User: What surface does this nanobody cover on its target, the UmuC domain of DNA polymerase kappa from Schizosaccharomyces pombe?

Target: IVHVDCDAFYASIEELKNPKLKSLPMAVGKSVLCTANYVARKFGVRSAMPEFIARKICPDLVVIPLNLSEYAIKSKEIQNVLAQYDSNLCPASIDEFYMNLTSHLRLQELAFTVENITMVVEKIRKQVHEETGVTVSCGIAANKLLAKIASNKRKPNNQFFIPFDEIGISKFMNDLPVREVSGIG

Starting nanobody: EVQLVESGGGLVQPGGSLTLSCAASGFFVHAYKTAWYRQAPGKKRELVAAINFFGDLKYMDSVKGRFTISRDNAKNSVYLQMNSLRAEDTAVYYCARILGLGPDDYSWGQGTLVTVSS

Predicted structure:
Amino acid sequence: IVHVDCDAFYASIEELKNPKLKSLPMAVGKSVLCTANYVARKFGVRSAMPEFIARKICPDLVVIPLNLSEYAIKSKEIQNVLAQYDSNLCPASIDEFYMNLTSHLRLQELAFTVENITMVVEKIRKQVHEETGVTVSCGIAANKLLAKIASNKRKPNNQFFIPFDEIGISKFMNDLPVREVSGIG
Amino acid sequence: EVQLVESGGGLVQPGGSLTLSCAASGFFVHAYKTAWYRQAPGKKRELVAAINFFGDLKYMDSVKGRFTISRDNAKNSVYLQMNSLRAEDTAVYYCARILGLGPDDYSWGQGTLVTVSS
Repeated sequence: IVHVDCDAFYASIEELKNPKLKSLPMAVGKSVLCTANYVARKFGVRSAMPEFIARKICPDLVVIPLNLSEYAIKSKEIQNVLAQYDSNLCPASIDEFYMNLTSHLRLQELAFTVENITMVVEKIRKQVHEETGVTVSCGIAANKLLAKIASNKRKPNNQFFIPFDEIGISKFMNDLPVREVSGIG
Repeated sequence: EVQLVESGGGLVQPGGSLTLSCAASGFFVHAYKTAWYRQAPGKKRELVAAINFFGDLKYMDSVKGRFTISRDNAKNSVYLQMNSLRAEDTAVYYCARILGLGPDDYSWGQGTLVTVSS
């Protein structure tokens, strides 16, 4: 299972529209911020933060109103790329997707190995960037829960593979709160 | 933590109208698929209406033209406008956030009772 998470999705789309925003602290939202770019995050600005609090900790913050129609279009562009690798792609939200590469590896006559899986996921991330202009981070694991956790490990624009064997799972689980684990299989 | 809190249920006469509200927290409603389900006594829970993050709408056949799903991103809420209510619409109505097709992919509210009776 691969979890695909678009990096600072709304903010990255606005940066494509106006590249000067990349060097400014910027967030997308209205009275509550939906996402913040990399520069703004250094000041402590984060998703779900009220705008007035964000402006207090980052006085020079640029706040862009939501343009949901454009974000939906970009989301569909990303889905069209991902669907080439899994026809049963599962969009969990506008910026998060689950996919299973098993059928793709089989059709390409590629063995189910760490090396081949890693190579395909790198190809996917590069293709998304090239065709859409935005980057994604990916988590690779045996199930959806582990894959979602893995995608957060090396954000942004990166990937993380949790080995499927018991040793690899155990090493990864040592860094997690016990109550976040629904099971170790 | 994801929470969904339904309100607006009550007793209404046949042909009447109600607006149900679902206040969401822990996620932005515009970024996810959300839906209204209902469950009458002794029956299985059934989909009534859904709205996805593209803005596409879906309705069960028996409510098409009578019910309208919408969302208000500023209030982070989802609504169900119910018009021309019938006795068969009597049920507990639930708001849901849907991440996928499995039962673990649903987050549910507690429900609000709608009774259509003369």

Advisor: It covers a strand and adjoining loop, target P91 to I94, along with helix residues Y10, L68, A72, K76 and K144 and a patch formed by V32, C34 and A48. Numbering is sequential along each chain, with no antibody scheme. All structures and binding outcomes here are computed, not measured.

User: The first step is A31I in CDR1, where the alanine's backbone hydrogen-bonds to that of target I94. How does the variant bind compared with the start?

Advisor: It is predicted to bind more weakly, so the start remains the running best. No reliable bound arrangement emerges. Isoleucine branches close to the backbone and may crowd that hydrogen bond.

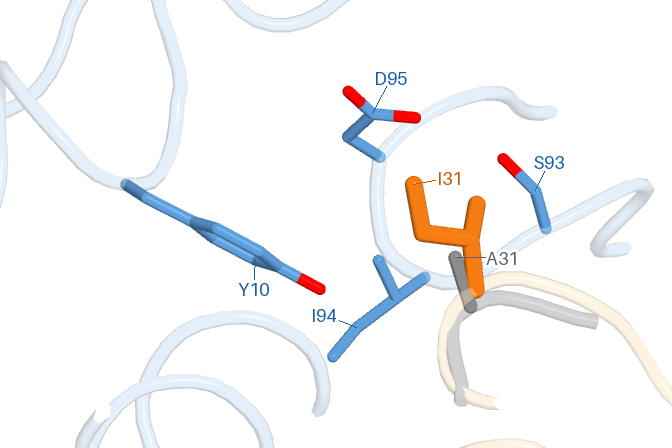
A31I, with the old side chain in gray, the new in orange, and target Y10, S93, I94 and D95 in blue. The close-ups each come from a single predicted structure, whose polar contacts are dashed; the text goes by what most predictions agree on, which may be fewer bonds.

User: Binder I98 in CDR3 only grazes target A92. I claim I98L makes a better binder. Do you agree?

Advisor: I disagree; predicted binding is worse, and isoleucine stays. The variant has no dependable placement, and so faint a contact explains little. Isoleucine may help shape CDR3.

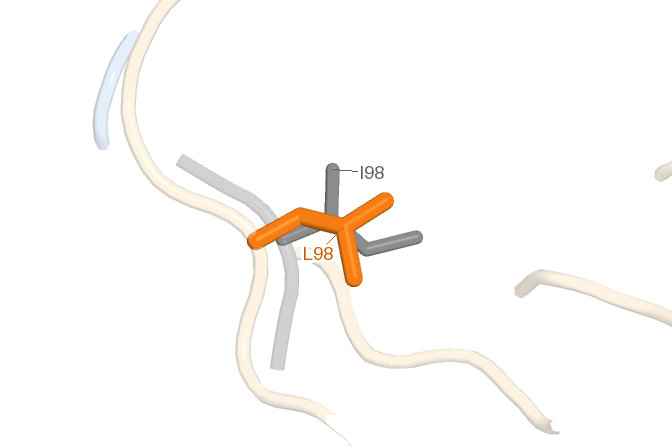
The binder swap I98L, with no target residue near enough to draw.

User: Binder F28 rests on target V32, C34 and A48, and F53 in CDR2 on target P91, S93 and I94. Sort F28W with F53M: stronger, weaker or no change?

Advisor: Essentially no predicted change, and neither swap is kept. Both new side chains retain the old partners, and binder A31 now leans on target I94. Both sites seem to accept other sizeable hydrophobic groups, though opposing effects could cancel.

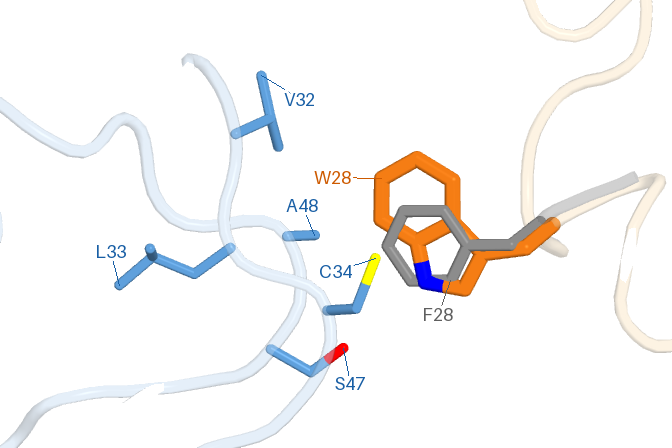
F28W beside target V32, C34 and A48.

User: Binder H30 hydrogen-bonds to target Y10 and lies against Y10 and L68, while binder L99 touches target A92. How do you rate H30V with L99Y?

Advisor: A far worse binder in the prediction, so both are dropped. No convincing complex forms. Valine cannot make histidine's hydrogen bond, a plausible cause, but this step cannot separate the swaps.

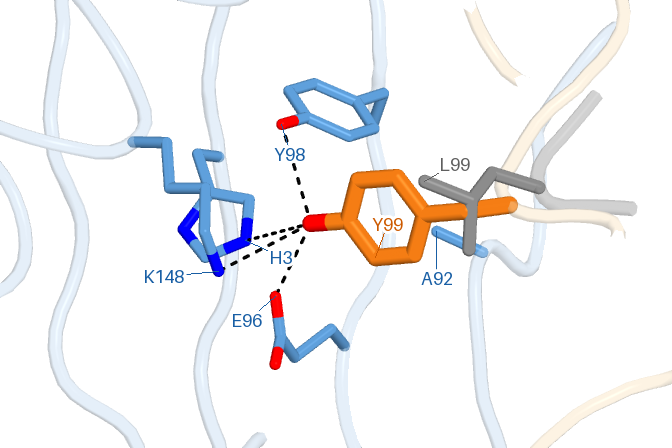
L99Y near target A92, E96, Y98 and K148.

User: With binder H30 still on target Y10 and L68, and binder L99 on target A92, what does H30F with L99D do?

Advisor: Computed binding becomes far weaker, and the start stands. The nanobody's placement is uncertain. Phenylalanine offers a ring without hydrogen-bonding nitrogens, and aspartate puts charge at a nonpolar contact; either could hurt.

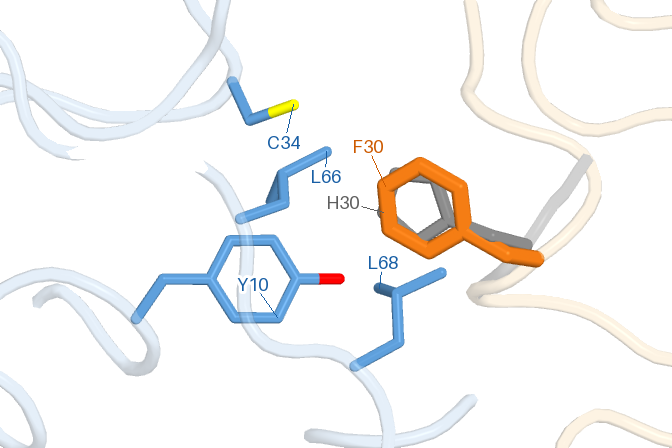
H30F among target Y10, C34, L66 and L68.

User: Binder A31 pairs with the backbone of target I94, and binder L99 meets target A92. True or false: A31M with L99Y binds less tightly?

Advisor: False; it is predicted to bind slightly more tightly and becomes the running best. M31 keeps the backbone bond and also nestles against target I94. Y99 contacts target A92, E96 and Y98, and hydrogen-bonds to E96, Y98 and K148. Either swap could supply the gain.

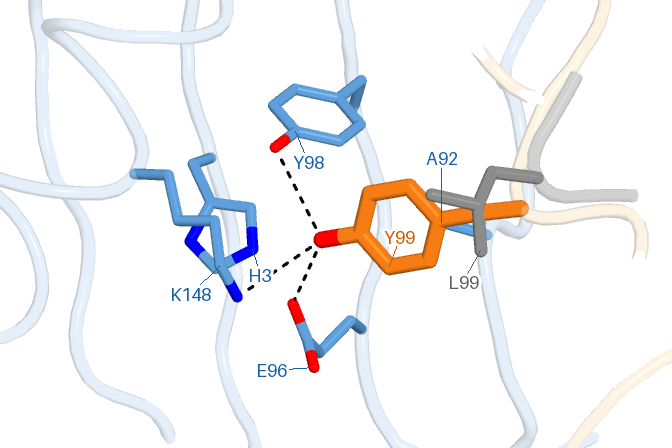
L99Y with target A92, E96, Y98 and K148.

User: Binder M31 now has both packing and a backbone bond with target I94. How does M31A compare with the running best?

Advisor: Modelled binding is about the same, and M31 stays. Alanine keeps the bond and loses the packing, while binder Y99 settles against target K148. This suggests that methionine adds little and that tyrosine may account for the previous gain.

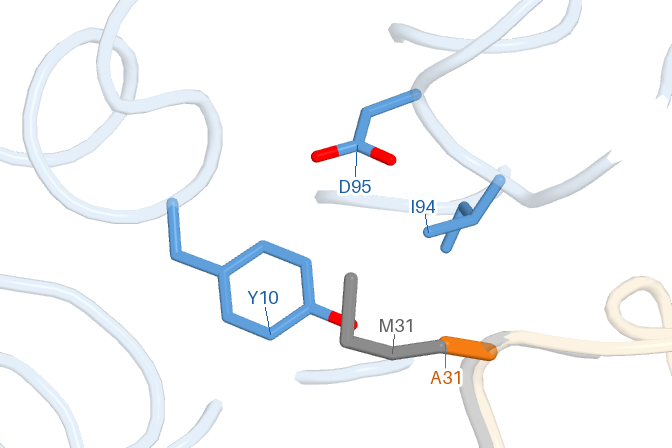
M31A next to target Y10, I94 and D95.

User: Suppose I say M31N, at that same contact with target I94, improves binding. Agree or disagree?

Advisor: Disagree; it is expected to bind worse and is discarded. There is no trustworthy structure to inspect. Asparagine's amide may shed water without finding a suitable partner.

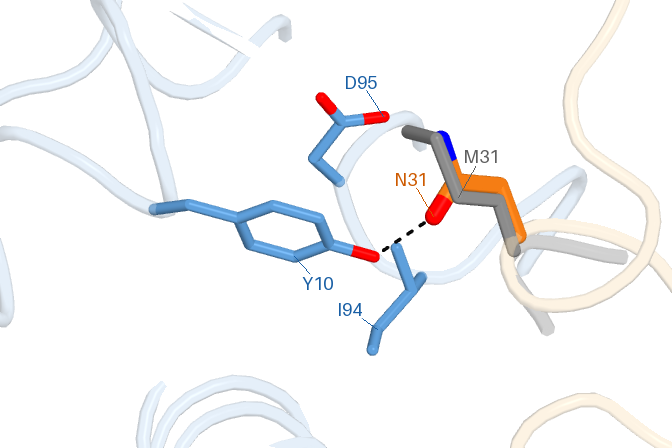
M31N alongside target Y10, I94 and D95.

User: In the running best, F53 touches target S93 and I94, and binder M31 holds target I94. Is M31A with F53W stronger, weaker or unchanged?

Advisor: About unchanged by prediction, so neither is adopted. W53 spreads across target P91, A92, S93 and I94, and A31 retains only its backbone bond. Binder Y32 also reaches target G185 and hydrogen-bonds to its backbone. The extra contacts bring no evident net benefit.

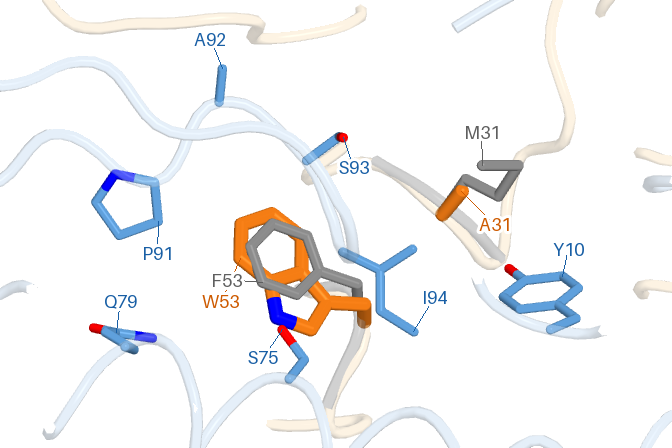
F53W and M31A with target Y10 and P91 through I94.

User: Binder H30 bonds to target Y10 and now sits against Y10, L66 and L68. Is H30V alone better, worse or equivalent?

Advisor: Far worse in predicted binding, so histidine remains. No credible docking emerges. This swap is damaging by itself, probably because valine supplies neither the hydrogen bond nor the ring's flat packing surface.

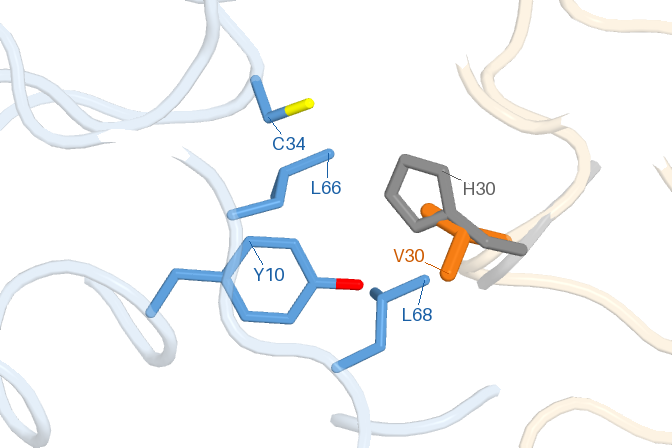
H30V facing target Y10, C34, L66 and L68.

User: Binder F53 lies on target S93 and I94. Binder Y99 touches target A92 and bonds to E96, Y98 and K148. What follows from F53W with Y99E?

Advisor: Predicted binding becomes slightly stronger, and both swaps carry forward. W53 covers target P91 through I94, while E99 keeps only target A92. Tyrosine's hydrogen bonds appear dispensable here. The broader ring may help, as may negative charge near target K148, but neither is isolated.

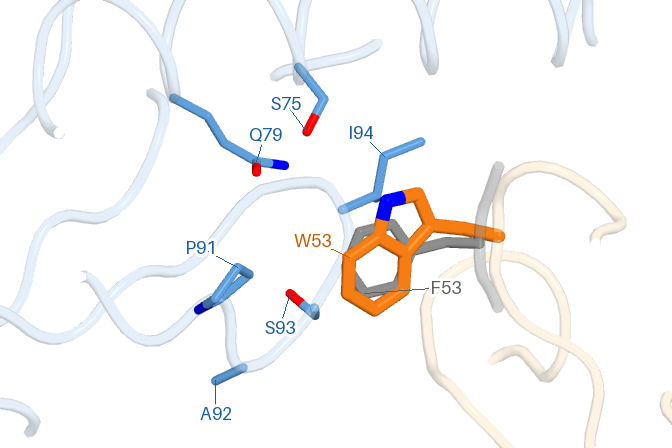
F53W by target S75, Q79 and P91 through I94.

User: Binder N52 in CDR2 has no lasting contact with the target. True or false: N52D loosens binding?

Advisor: False; computed binding is tighter, making this the running best. D52 has no consistent target partner either, so contacts do not explain the gain. It might steady the loop beside binder W53 or improve longer-range electrostatics.

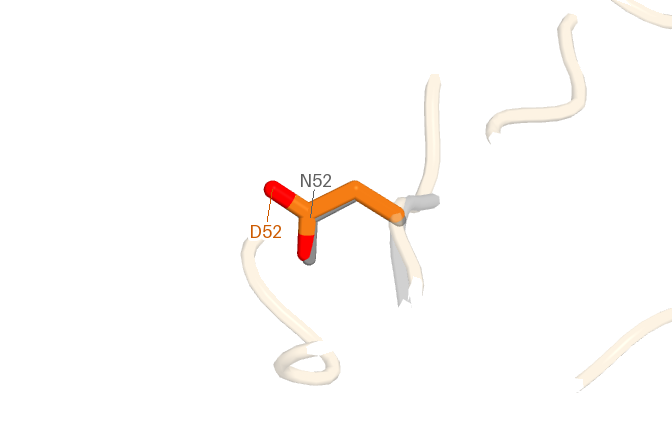
The binder swap N52D, with no target residue close enough to show.

User: Binder W53 spans target P91 through I94. Describe how W53F binds relative to the running best.

Advisor: More weakly, the prediction says, so tryptophan stays. Phenylalanine loses target A92. Binder F28 also loses target A48 and binder H30 loses target L66, although binder F54 gains target S75. The smaller ring may let the nanobody sit differently.

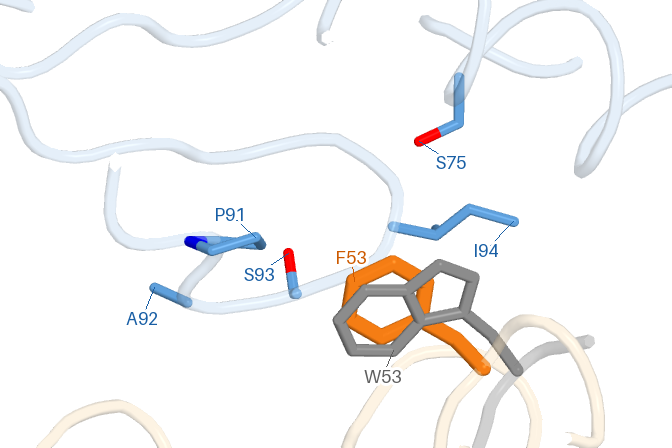
W53F against target S75 and P91 through I94.

User: Binder H30 engages target Y10, L66 and L68, and binder E99 meets target A92. Would you agree that H30F with E99L binds better?

Advisor: No; it is modelled as far worse, and neither is kept. No clear binding mode appears. Leucine was tolerated at 99 in the start, so suspicion falls on losing histidine's hydrogen bond, though the pair cannot prove it.

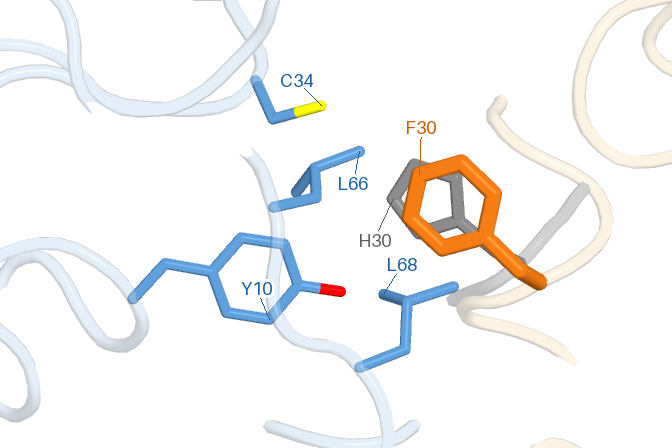
H30F near target Y10, C34, L66 and L68.

User: Binder L101 in CDR3 makes no persistent target contact. Where does L101P belong: stronger, weaker or no change?

Advisor: Slightly stronger as predicted, and it joins the running best. Proline just brushes target C90 and K144. Its ring restricts the backbone, so a stiffer loop may matter more than those faint contacts.

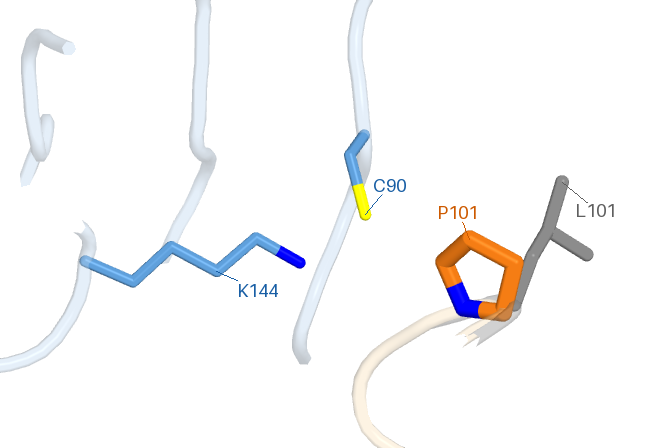
L101P with target C90 and K144.

User: Binder H30 contacts target Y10, L66 and L68, and binder W53 covers target P91 through I94. Evaluate H30V with W53I.

Advisor: A far worse predicted binder, so both are set aside. The complex cannot be placed with confidence. H30V was damaging enough alone to account for this, leaving isoleucine's effect unknown.

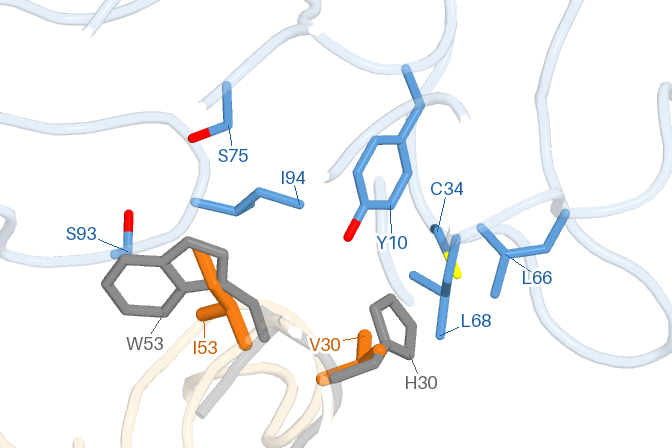
W53I and H30V with target Y10, L66, L68, S93 and I94.

User: Binder M31 still rests on target I94 and bonds to its backbone. What effect does M31S have?

Advisor: Expected binding becomes slightly weaker, and methionine is retained. Serine preserves the backbone bond and adds a hydrogen bond to target Y10, but loses the packing. Since alanine was tolerated earlier, the cost may lie in partly burying a polar group.

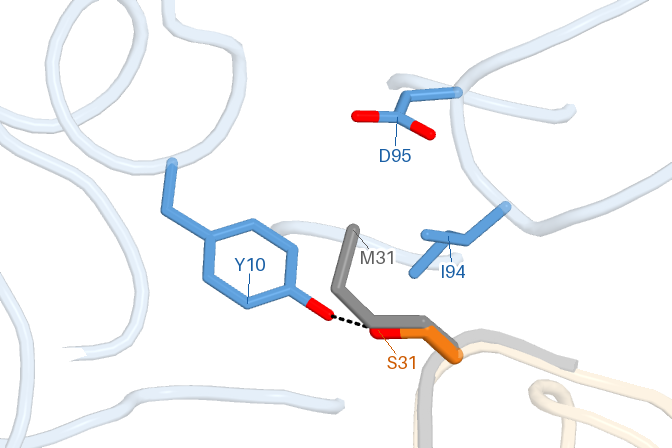
M31S beside target Y10, I94 and D95.

User: With binder P101 in place, W53 still lies across target P91 through I94. True or false: W53F binds less tightly here?

Advisor: False; predicted binding is roughly equal, and W53 stays. Phenylalanine again loses target A92, but this time no contacts are lost elsewhere. Tryptophan's advantage may be modest or depend on the rest of the binder.

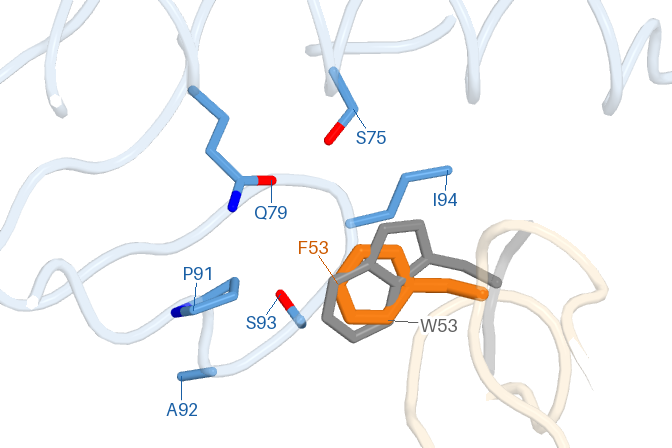
W53F near target S75, Q79 and P91 through I94.

User: How does M31H, replacing the methionine that lies on target I94, compare with the running best?

Advisor: It is computed to bind more weakly and is not adopted. Histidine keeps the packing and backbone bond with target I94, and both touches and hydrogen-bonds to target Y10. Binder Y32 gains target A92. These added contacts do not explain the loss; burying a polar ring may cost more than they return.

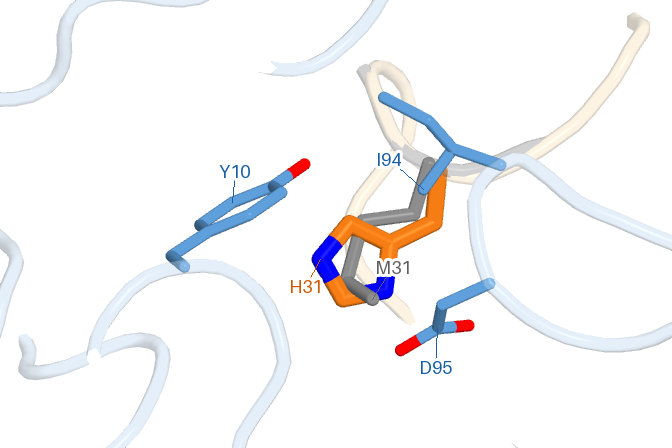
M31H among target Y10, I94 and D95.

User: Which design is best overall?

Advisor: The one carrying A31M, N52D, F53W, L99E and L101P. It is predicted to bind far better than the start, with moderate confidence in its interface.

Final nanobody: EVQLVESGGGLVQPGGSLTLSCAASGFFVHMYKTAWYRQAPGKKRELVAAIDWFGDLKYMDSVKGRFTISRDNAKNSVYLQMNSLRAEDTAVYYCARIEGPGPDDYSWGQGTLVTVSS

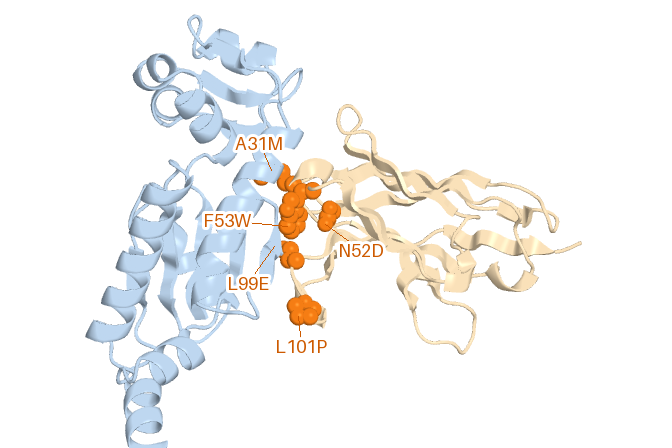
The whole final complex, with the target pale blue, the binder pale orange and side chains that differ from the start as orange spheres.

User: What does this target want from a binder?

Advisor: The predictions favor histidine at binder position 30, hydrogen-bonded to target Y10 and resting against L66 and L68. At binder 31 they favor methionine or alanine, with the backbone paired to target I94. At binder 53 they favor a large hydrophobic side chain over target P91 to I94, with tryptophan matching or beating phenylalanine.

Binder F28 on target V32, C34 and A48, binder Y32 on target S93, binder F54 on target A72 and K76, and a salt bridge from binder D105 to target K144 complete the modelled interface, though none is tested alone. Binder 99 accommodates leucine, tyrosine or glutamate against target A92. Binder D52, I98 and P101 are favored despite little or no contact, possibly through loop shape.

The predictions argue most strongly against valine at 30, and probably phenylalanine too. They also disfavor isoleucine or polar side chains at 31, even those that add a hydrogen bond.